# An antibody Fv against sporulation protein Cse60

The starting design is an antibody Fv that sits across a helix and the neighbouring strands of Cse60, a sporulation protein from Bacillaceae.

Target sequence: MYEAKGFQSTDFAELIRIVNDFLGALEEGKLIDVKYNAVPLTVSMHTEYGVNPDTKYTAMIIIKK

Starting design: VH: EVQLVESGAEVKKPGSSVKVSCKASGYTFDPATIHWVRQAPGQGLEWMGGIFVFVDRTYYAQKFQGRVTITADESTSTAYMELSSLRSEDTAVYYCARWDINTGGPLDVWGQGTTVTVSS VL: QSALTQPASVSGSLGQSVTISCTGTSSNFGGDNRLSWYQQHPGKAPNLMIYETKRQSGVSNRFSGSKSGNTASLTISGLQAEDEADYYCSSSKGAINVVFGGGTKLTVL

Here is the predicted structure of the unmutated complex.
């Protein structure tokens, strides 16, 4: 059976770390595909608490269970 | 609120087995790995093994290969560690700990520990 | 024998800084291995302090970690009495295959 698991982060290095942590725990031969996308976000210039990130990075990992 | 709650203390004789449970509550942990770490009195932390709960995949430290069995029941959010052929040097506190791959760091949530005493 | 080498103990006075070292090998420190630091007070479970360079939520900025080659360092500045604890470095690969250092007892004088 195939299954997809999605991850996201506004920090690209963090997304890669998450993906590698997932892949490292996965049995060899179970990975089918990784789909990557970067999505623009609306950035608020009005900040009482700092600047919001401007990009959301996503990965969808397709596995054979 | 994320918690791992372990089963109660155990007193065992040499040659027997012990099975410790670790029940997770207060979080969605898909995907997550659950790990078992022991600590003998006055000693350091020793990783025993773990389970990738999402795919029911286990890994064992070489030292414990053949004596430890790690399982999980997703329907009850409970992981188990069974250690067989117990010896006095297996006297320790046994911790379970979580690695939430999505949002956490390695071993970011720990159980309270289960004391296992092996004596004749 | 621990796979990662830490000093058995270090000490420092209130308000000073101390550094706790952790030495591994290319096989357990190099490449895609990930470094973590844990604090453990007596009778308590360990608490994750730092994963790579990221301090965990609620961890004081007095704690910082670094790694160069096969040696990592945890630096604690502005020592406080509550910092007296055992500290463990750890290396991991993927979300599995965890190894711990032997631990370092920090005494605050």

Binder residues carry H: or L: for the heavy or light chain and are numbered sequentially along each; target residues have no prefix. CDR-H2 lies over Phe22 and Ala25 of the helix, CDR-H1 reaches Lys5 on a strand, CDR-H3 spans Phe7 and Asp21, and the light chain meets Arg17 and Asp21. Nothing here is measured: structures and mutation effects alike come from computational prediction. Each variant is compared with the running best, initially this design.

## CDR-H1 and CDR-H2 around the helix end

Q: H:Arg57 rests against Glu27. Good or bad for predicted binding: H:Arg57Asn?

A: Neither, so arginine stays. Asparagine keeps the Glu27 contact and hydrogen-bonds to the Ala25 backbone, while L:Tyr51 lets go of Arg17 and Asp21. These changes may cancel.

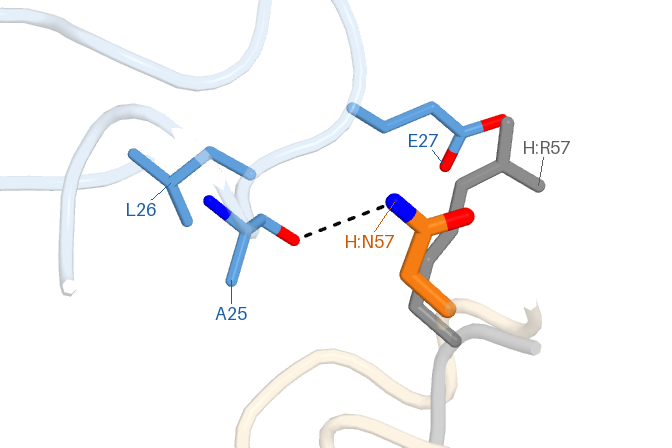
H:Arg57Asn near Ala25, Leu26 and Glu27, with the old side chain gray, the new one orange and target residues blue. These views use one predicted model apiece and draw its polar contacts as dashes; the description keeps to bonds found in a majority of the models.

Q: H:Pro31 touches Lys5, Phe7 and Phe22; H:Val55 touches Leu26 and Lys65. What do H:Pro31Asp and H:Val55Leu do to the interaction?

A: They tighten the modelled interaction, and both are carried forward. H:Asp31 takes over the Lys5 salt bridge from H:Asp30, and the longer leucine covers Phe22, Ala25 and Leu26. Either charge pairing or nonpolar packing could be responsible.

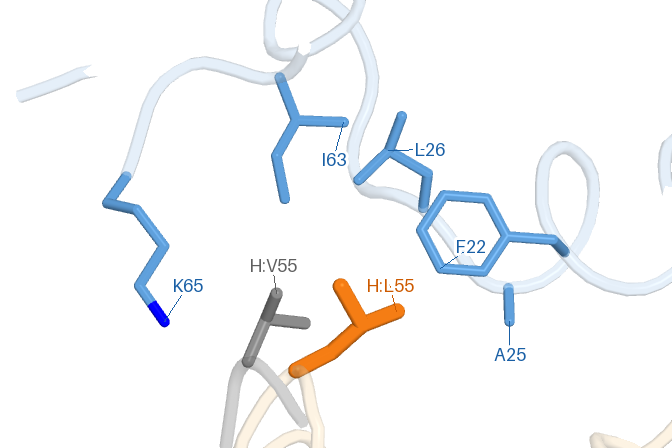
H:Val55Leu beside Phe22, Ala25 and Leu26.

Q: H:Leu55 now lies on Phe22, Ala25 and Leu26. If H:Leu55His were the only difference from the running best, would binding remain the same?

A: No, predicted binding would fall sharply. No reliable pose emerges, but a polar ring probably suits this greasy patch poorly.

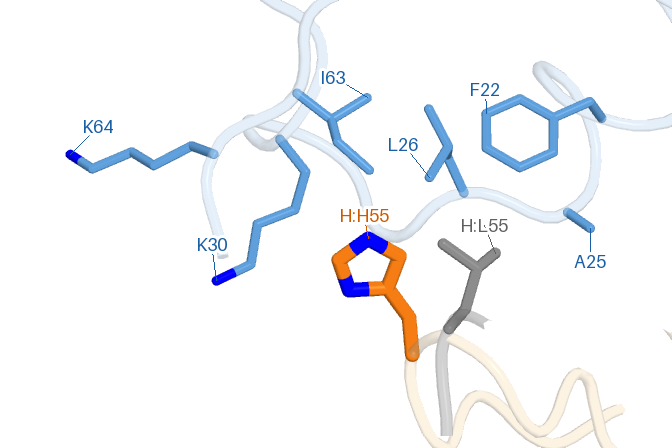
H:Leu55His with Phe22, Ala25, Leu26 and Ile63.

## The heavy chain around Phe7, Asp21 and Phe22

Q: H:Ile101 leans on Phe7. Is the H:Ile101Trp variant a gain, a loss or neutral for binding?

A: Neutral in the prediction, and isoleucine stays. Tryptophan reaches Asp21, Phe22 and Ala25, but H:Phe52 loses Ala25 and H:Leu55 loses Phe22. The large ring seems to take surface its neighbours already cover.

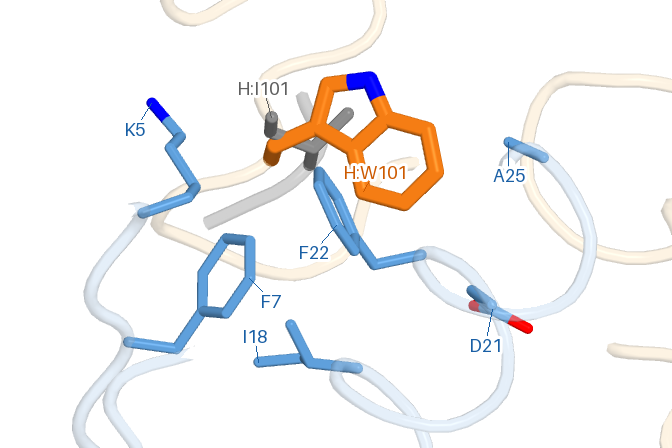
H:Ile101Trp among Phe7, Asp21, Phe22 and Ala25.

Q: H:Trp99 only grazes Asp21. Good or bad for predicted binding: H:Trp99Pro?

A: Bad. Proline finds no lasting contact, H:Ile101 leaves Phe7, and H:Arg57 loses Leu26 and Glu27. Proline's constrained backbone may distort CDR-H3.

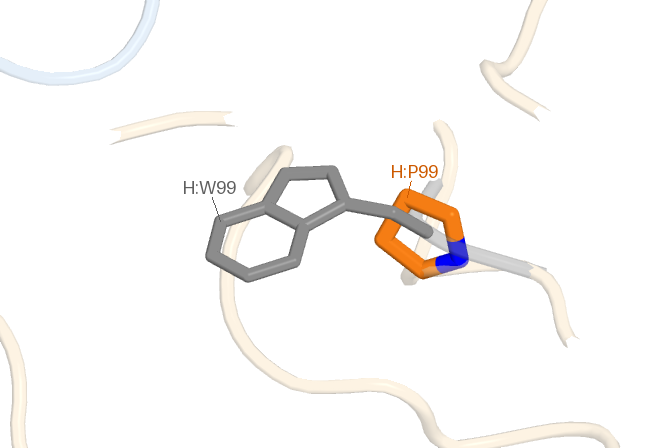
H:Trp99Pro, with the old binder laid onto the new pose and no target residue near enough to draw.

Q: H:Phe54 sits against Lys5 and Phe22. What does H:Phe54Asn do to the interaction?

A: It greatly loosens the computed interaction. The pose is too uncertain to read, though a small amide presumably cannot replace an aromatic ring against Phe22.

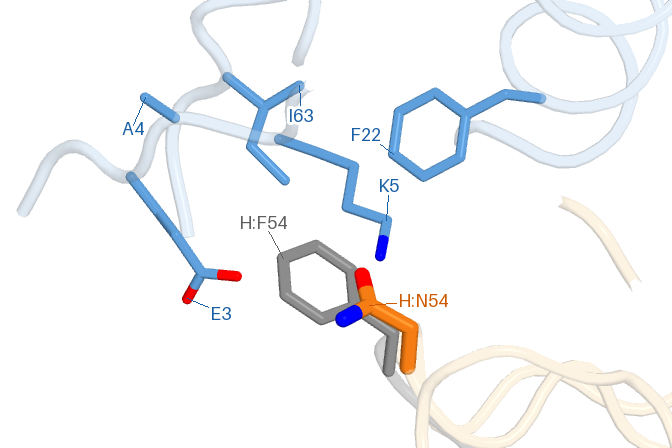
H:Phe54Asn near Glu3, Lys5, Phe22 and Ile63.

Q: With H:Phe54 still on Lys5 and Phe22, H:Thr103 brushes Glu14, Arg17 and Ile18. If H:Phe54Val and H:Thr103Lys were the only differences, would binding remain the same?

A: No, it is predicted to decrease. Valine scarcely reaches Phe22 and Lys65, and lysine only skims Glu14 and Ile18. Losing the ring is a plausible cause, but the lysine may contribute.

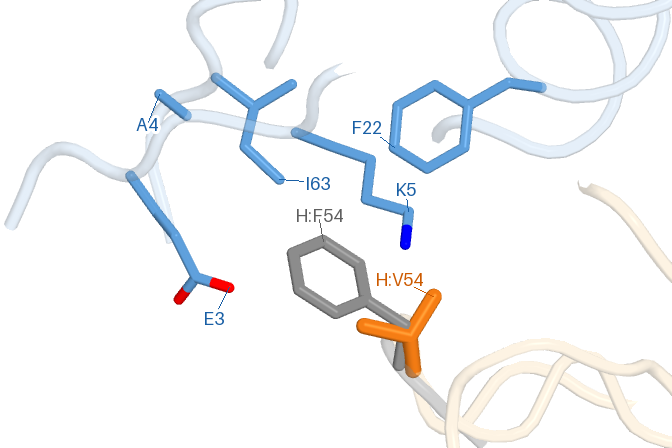
H:Phe54Val near Lys5, Phe22 and Ile63.

## CDR-H3 beside Glu14 and Arg17

Q: H:Gly104 hydrogen-bonds to Arg17 through its backbone. Is H:Gly104Ser a gain, a loss or neutral?

A: A predicted gain, and serine joins the running best. It hydrogen-bonds to Glu14, suggesting that a side chain here can use helix surface beyond glycine's reach.

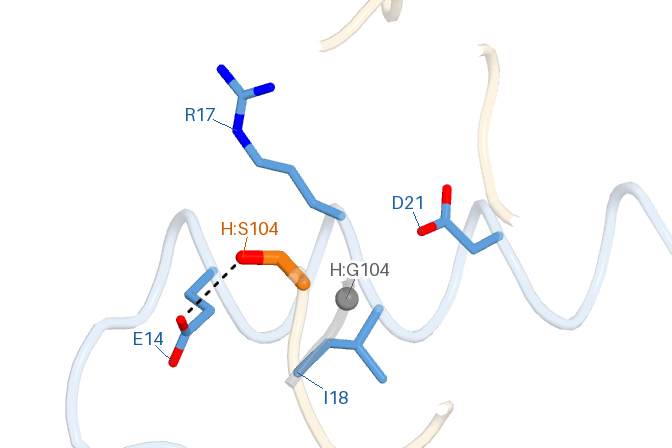
H:Gly104Ser facing Glu14, Arg17, Ile18 and Asp21.

Q: H:Ser104 now holds that bond to Glu14. Good or bad for predicted binding: H:Ser104Ile?

A: Good, and isoleucine is carried forward. It lies against Arg17, which gains a salt bridge from L:Asp32 and a backbone hydrogen bond from L:Arg34. Isoleucine may steady the long arginine for the light chain, outweighing the new closeness of L:Asp32 to the like-charged Asp21.

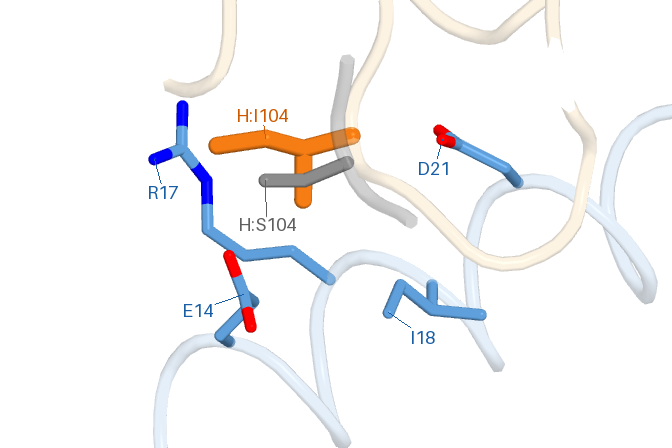
H:Ser104Ile facing Glu14, Arg17, Ile18 and Asp21.

## Both chains along the helix

Q: H:Leu55 covers Phe22, Ala25 and Leu26; H:Arg57 touches Glu27 and hydrogen-bonds to the backbone of Ala25 and Leu26. What do H:Leu55Val and H:Arg57Lys do to the interaction?

A: They loosen it in the model. Valine misses Leu26, lysine barely meets Ala25, and L:Ile96 slips off Ala25. Both mutations are conservative, yet either leucine's reach or arginine's several hydrogen-bond donors may be missed.

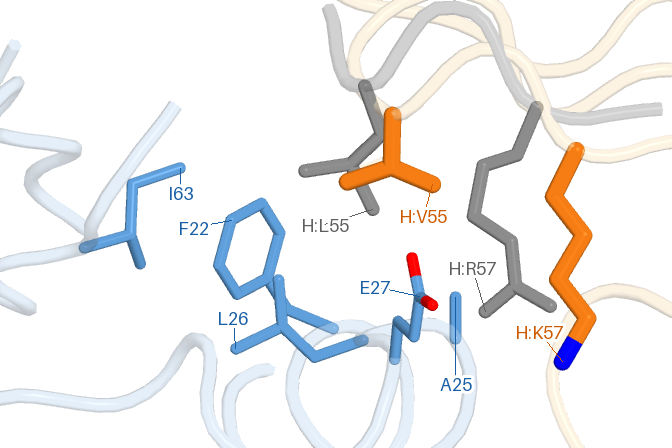
H:Leu55Val and H:Arg57Lys around Phe22, Ala25, Leu26 and Glu27.

Q: H:Ile101 contacts Phe7, and H:Ile104 contacts Arg17. Is H:Ile101Trp with H:Ile104Ser a gain, a loss or neutral?

A: A large predicted loss. Tryptophan again meets Asp21, Phe22 and Ala25, and serine touches Ile18. L:Lys54 pairs with Glu14, but Arg17 loses its salt bridges to L:Asp32 and L:Glu52. The earlier single mutations point toward position 104, although tryptophan may add to the cost here.

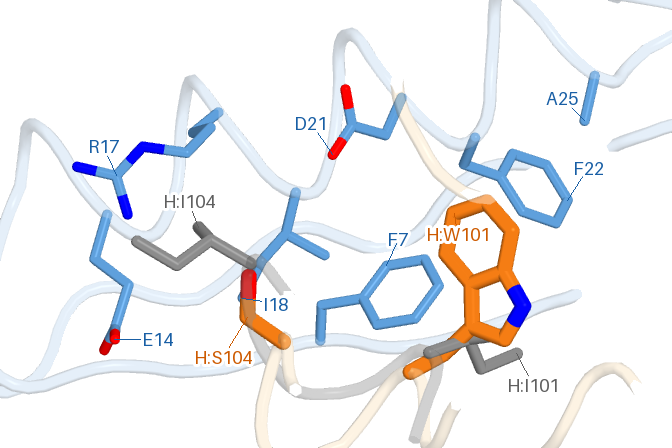
H:Ile101Trp and H:Ile104Ser with Phe7, Arg17, Ile18, Asp21 and Phe22.

Q: L:Asn33 has no stable target contact, and L:Ile96 touches Ala25. Is L:Asn33Gly with L:Ile96Val a gain, a loss or neutral?

A: A loss of computed binding. Valine keeps Ala25 and glycine stays out of contact, yet Arg17 parts from H:Ile104 and L:Asp32. Glycine might make CDR-L1 floppier, but neither mutation is tested alone.

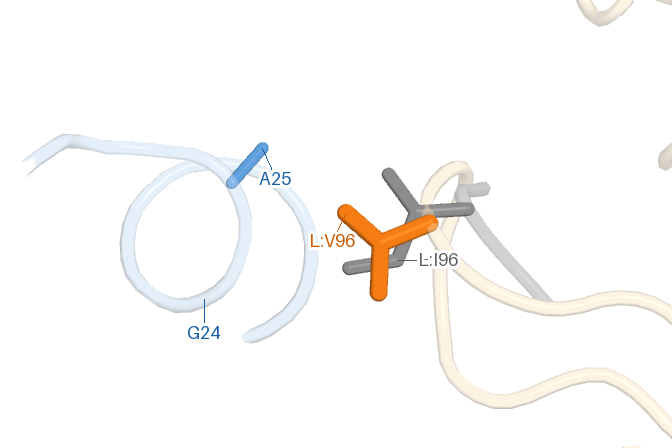
L:Ile96Val beside Gly24 and Ala25.

Q: H:Ile101 still rests on Phe7. Good or bad for predicted binding: H:Ile101Arg?

A: Very bad. Arginine only grazes Phe7 and Ile18, and the bridge from L:Asp32 to Arg17 disappears. Since tryptophan alone is tolerated, charge in a nonpolar site is a likelier problem than size.

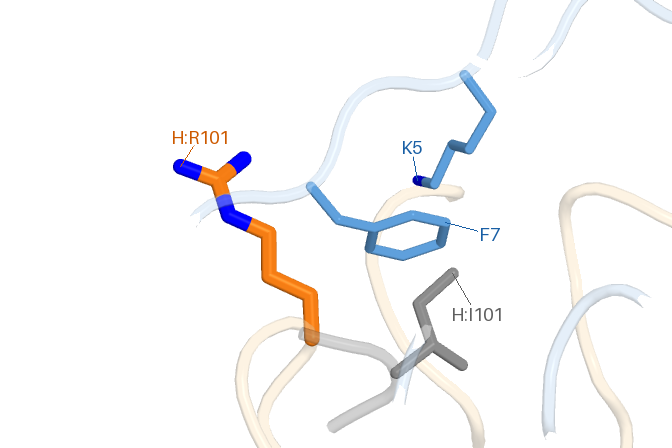
H:Ile101Arg near Lys5 and Phe7.

Q: H:Ile104 lies against Arg17, and L:Gly94 skims Asp21. What do H:Ile104Arg and L:Gly94Asp do to the interaction?

A: They are predicted to loosen it severely. H:Arg104 bridges to Asp21 and touches Ile18 but presses against the positive Arg17, which loses its bonds to L:Asp32 and L:Arg34. L:Asp94 brushes the negative Asp21. Repulsion at either site could contribute.

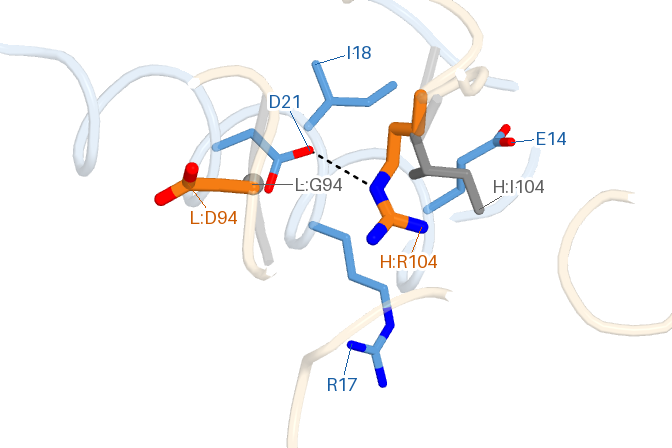
H:Ile104Arg and L:Gly94Asp with Arg17, Ile18 and Asp21.

Q: L:Arg34 forms a salt bridge with Asp21 and, despite their shared charge, lies against Arg17 and bonds to its backbone. If L:Arg34Asn were the only difference, would binding remain the same?

A: No, modelled binding would decrease. Asparagine hardly reaches Asp21, and L:Asp32 loses its bridge to Arg17. Both length and positive charge probably matter here.

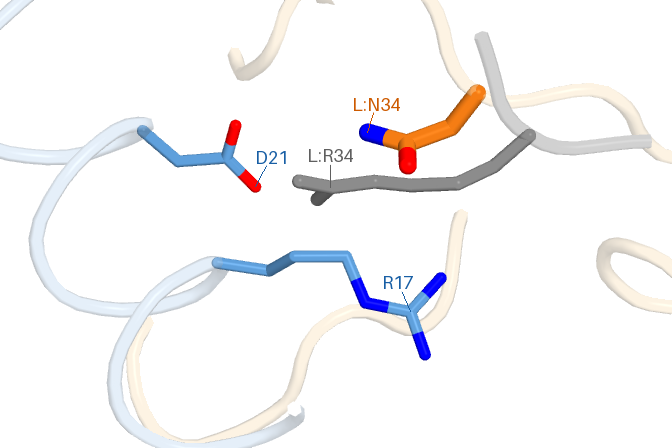
L:Arg34Asn opposite Arg17 and Asp21.

## The heavy-chain loops across helix and strand

Q: H:Trp99 makes only glancing contact with Asp21. Is H:Trp99His a gain, a loss or neutral?

A: Neutral by prediction, so tryptophan stays. Histidine has no steady target contact, and L:Ile96 leaves Ala25 without evident cost. This supports the idea that proline's penalty comes from its backbone.

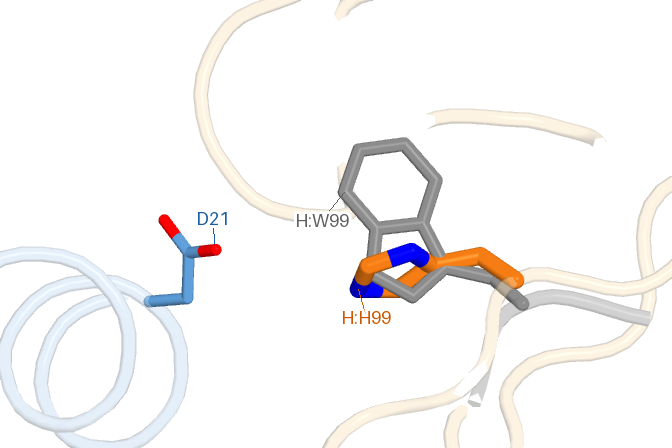
H:Trp99His near Asp21.

Q: H:Leu55 covers Phe22, Ala25 and Leu26, while H:Asn102 lightly touches Lys5, Gly6, Phe7 and Ile18. Good or bad for predicted binding: H:Leu55Gly with H:Asn102His?

A: Very bad. Histidine meets Phe7 and bonds to the Gly6 backbone, and H:Asp30 gains salt bridges to Lys5 and Lys65. Glycine, however, merely brushes Glu27, and H:Phe54, H:Arg57 and H:Tyr59 all lose contacts. Uncovering the nonpolar patch likely dominates, though the two effects are not separated.

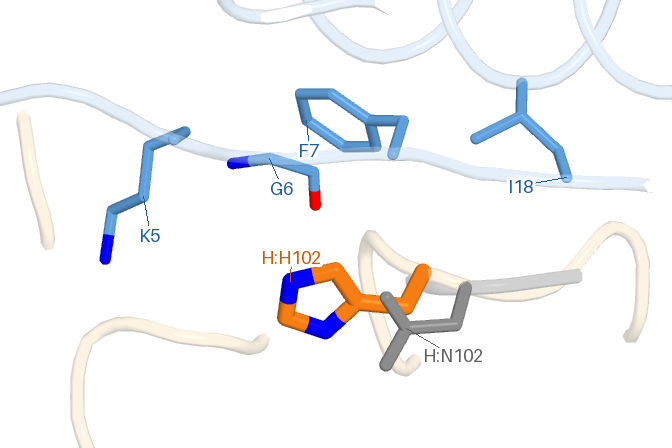
H:Asn102His beside Lys5, Gly6, Phe7 and Ile18.

## The whole interface

The overall best design carries H:Pro31Asp, H:Val55Leu and H:Gly104Ile. Its interface is confidently modelled, and it is predicted to bind far better than the start.

Final design: VH: EVQLVESGAEVKKPGSSVKVSCKASGYTFDDATIHWVRQAPGQGLEWMGGIFVFLDRTYYAQKFQGRVTITADESTSTAYMELSSLRSEDTAVYYCARWDINTIGPLDVWGQGTTVTVSS VL: QSALTQPASVSGSLGQSVTISCTGTSSNFGGDNRLSWYQQHPGKAPNLMIYETKRQSGVSNRFSGSKSGNTASLTISGLQAEDEADYYCSSSKGAINVVFGGGTKLTVL

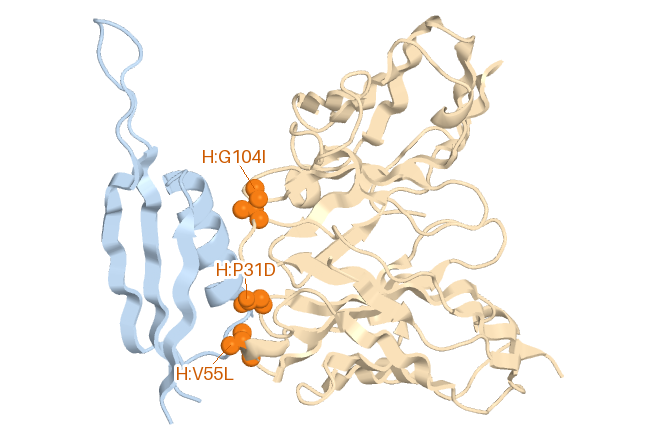
The final complex, with the target pale blue, the binder pale orange and side chains that differ from the start as orange spheres.

The predictions favor nonpolar cover around Phe22, Ala25 and Leu26, with an aromatic ring at H:54 and leucine at H:55, plus a hydrophobic side chain at H:101 near Phe7. At the edges, H:Arg57 bonds to the target backbone and H:Asp31 pairs with Lys5, though neither is shown to help on its own. On the charged part of the helix, they favor isoleucine at H:104 against Arg17, the acidic L:Asp32 and L:Glu52 around that arginine, and a long, positive side chain at L:34 for Asp21.

They disfavor small or polar replacements at H:54 and H:55, positive charge at H:101 and proline at H:99. They also warn against new contacts that come at the price of uncovering the Phe22 patch or breaking the salt bridges to Arg17.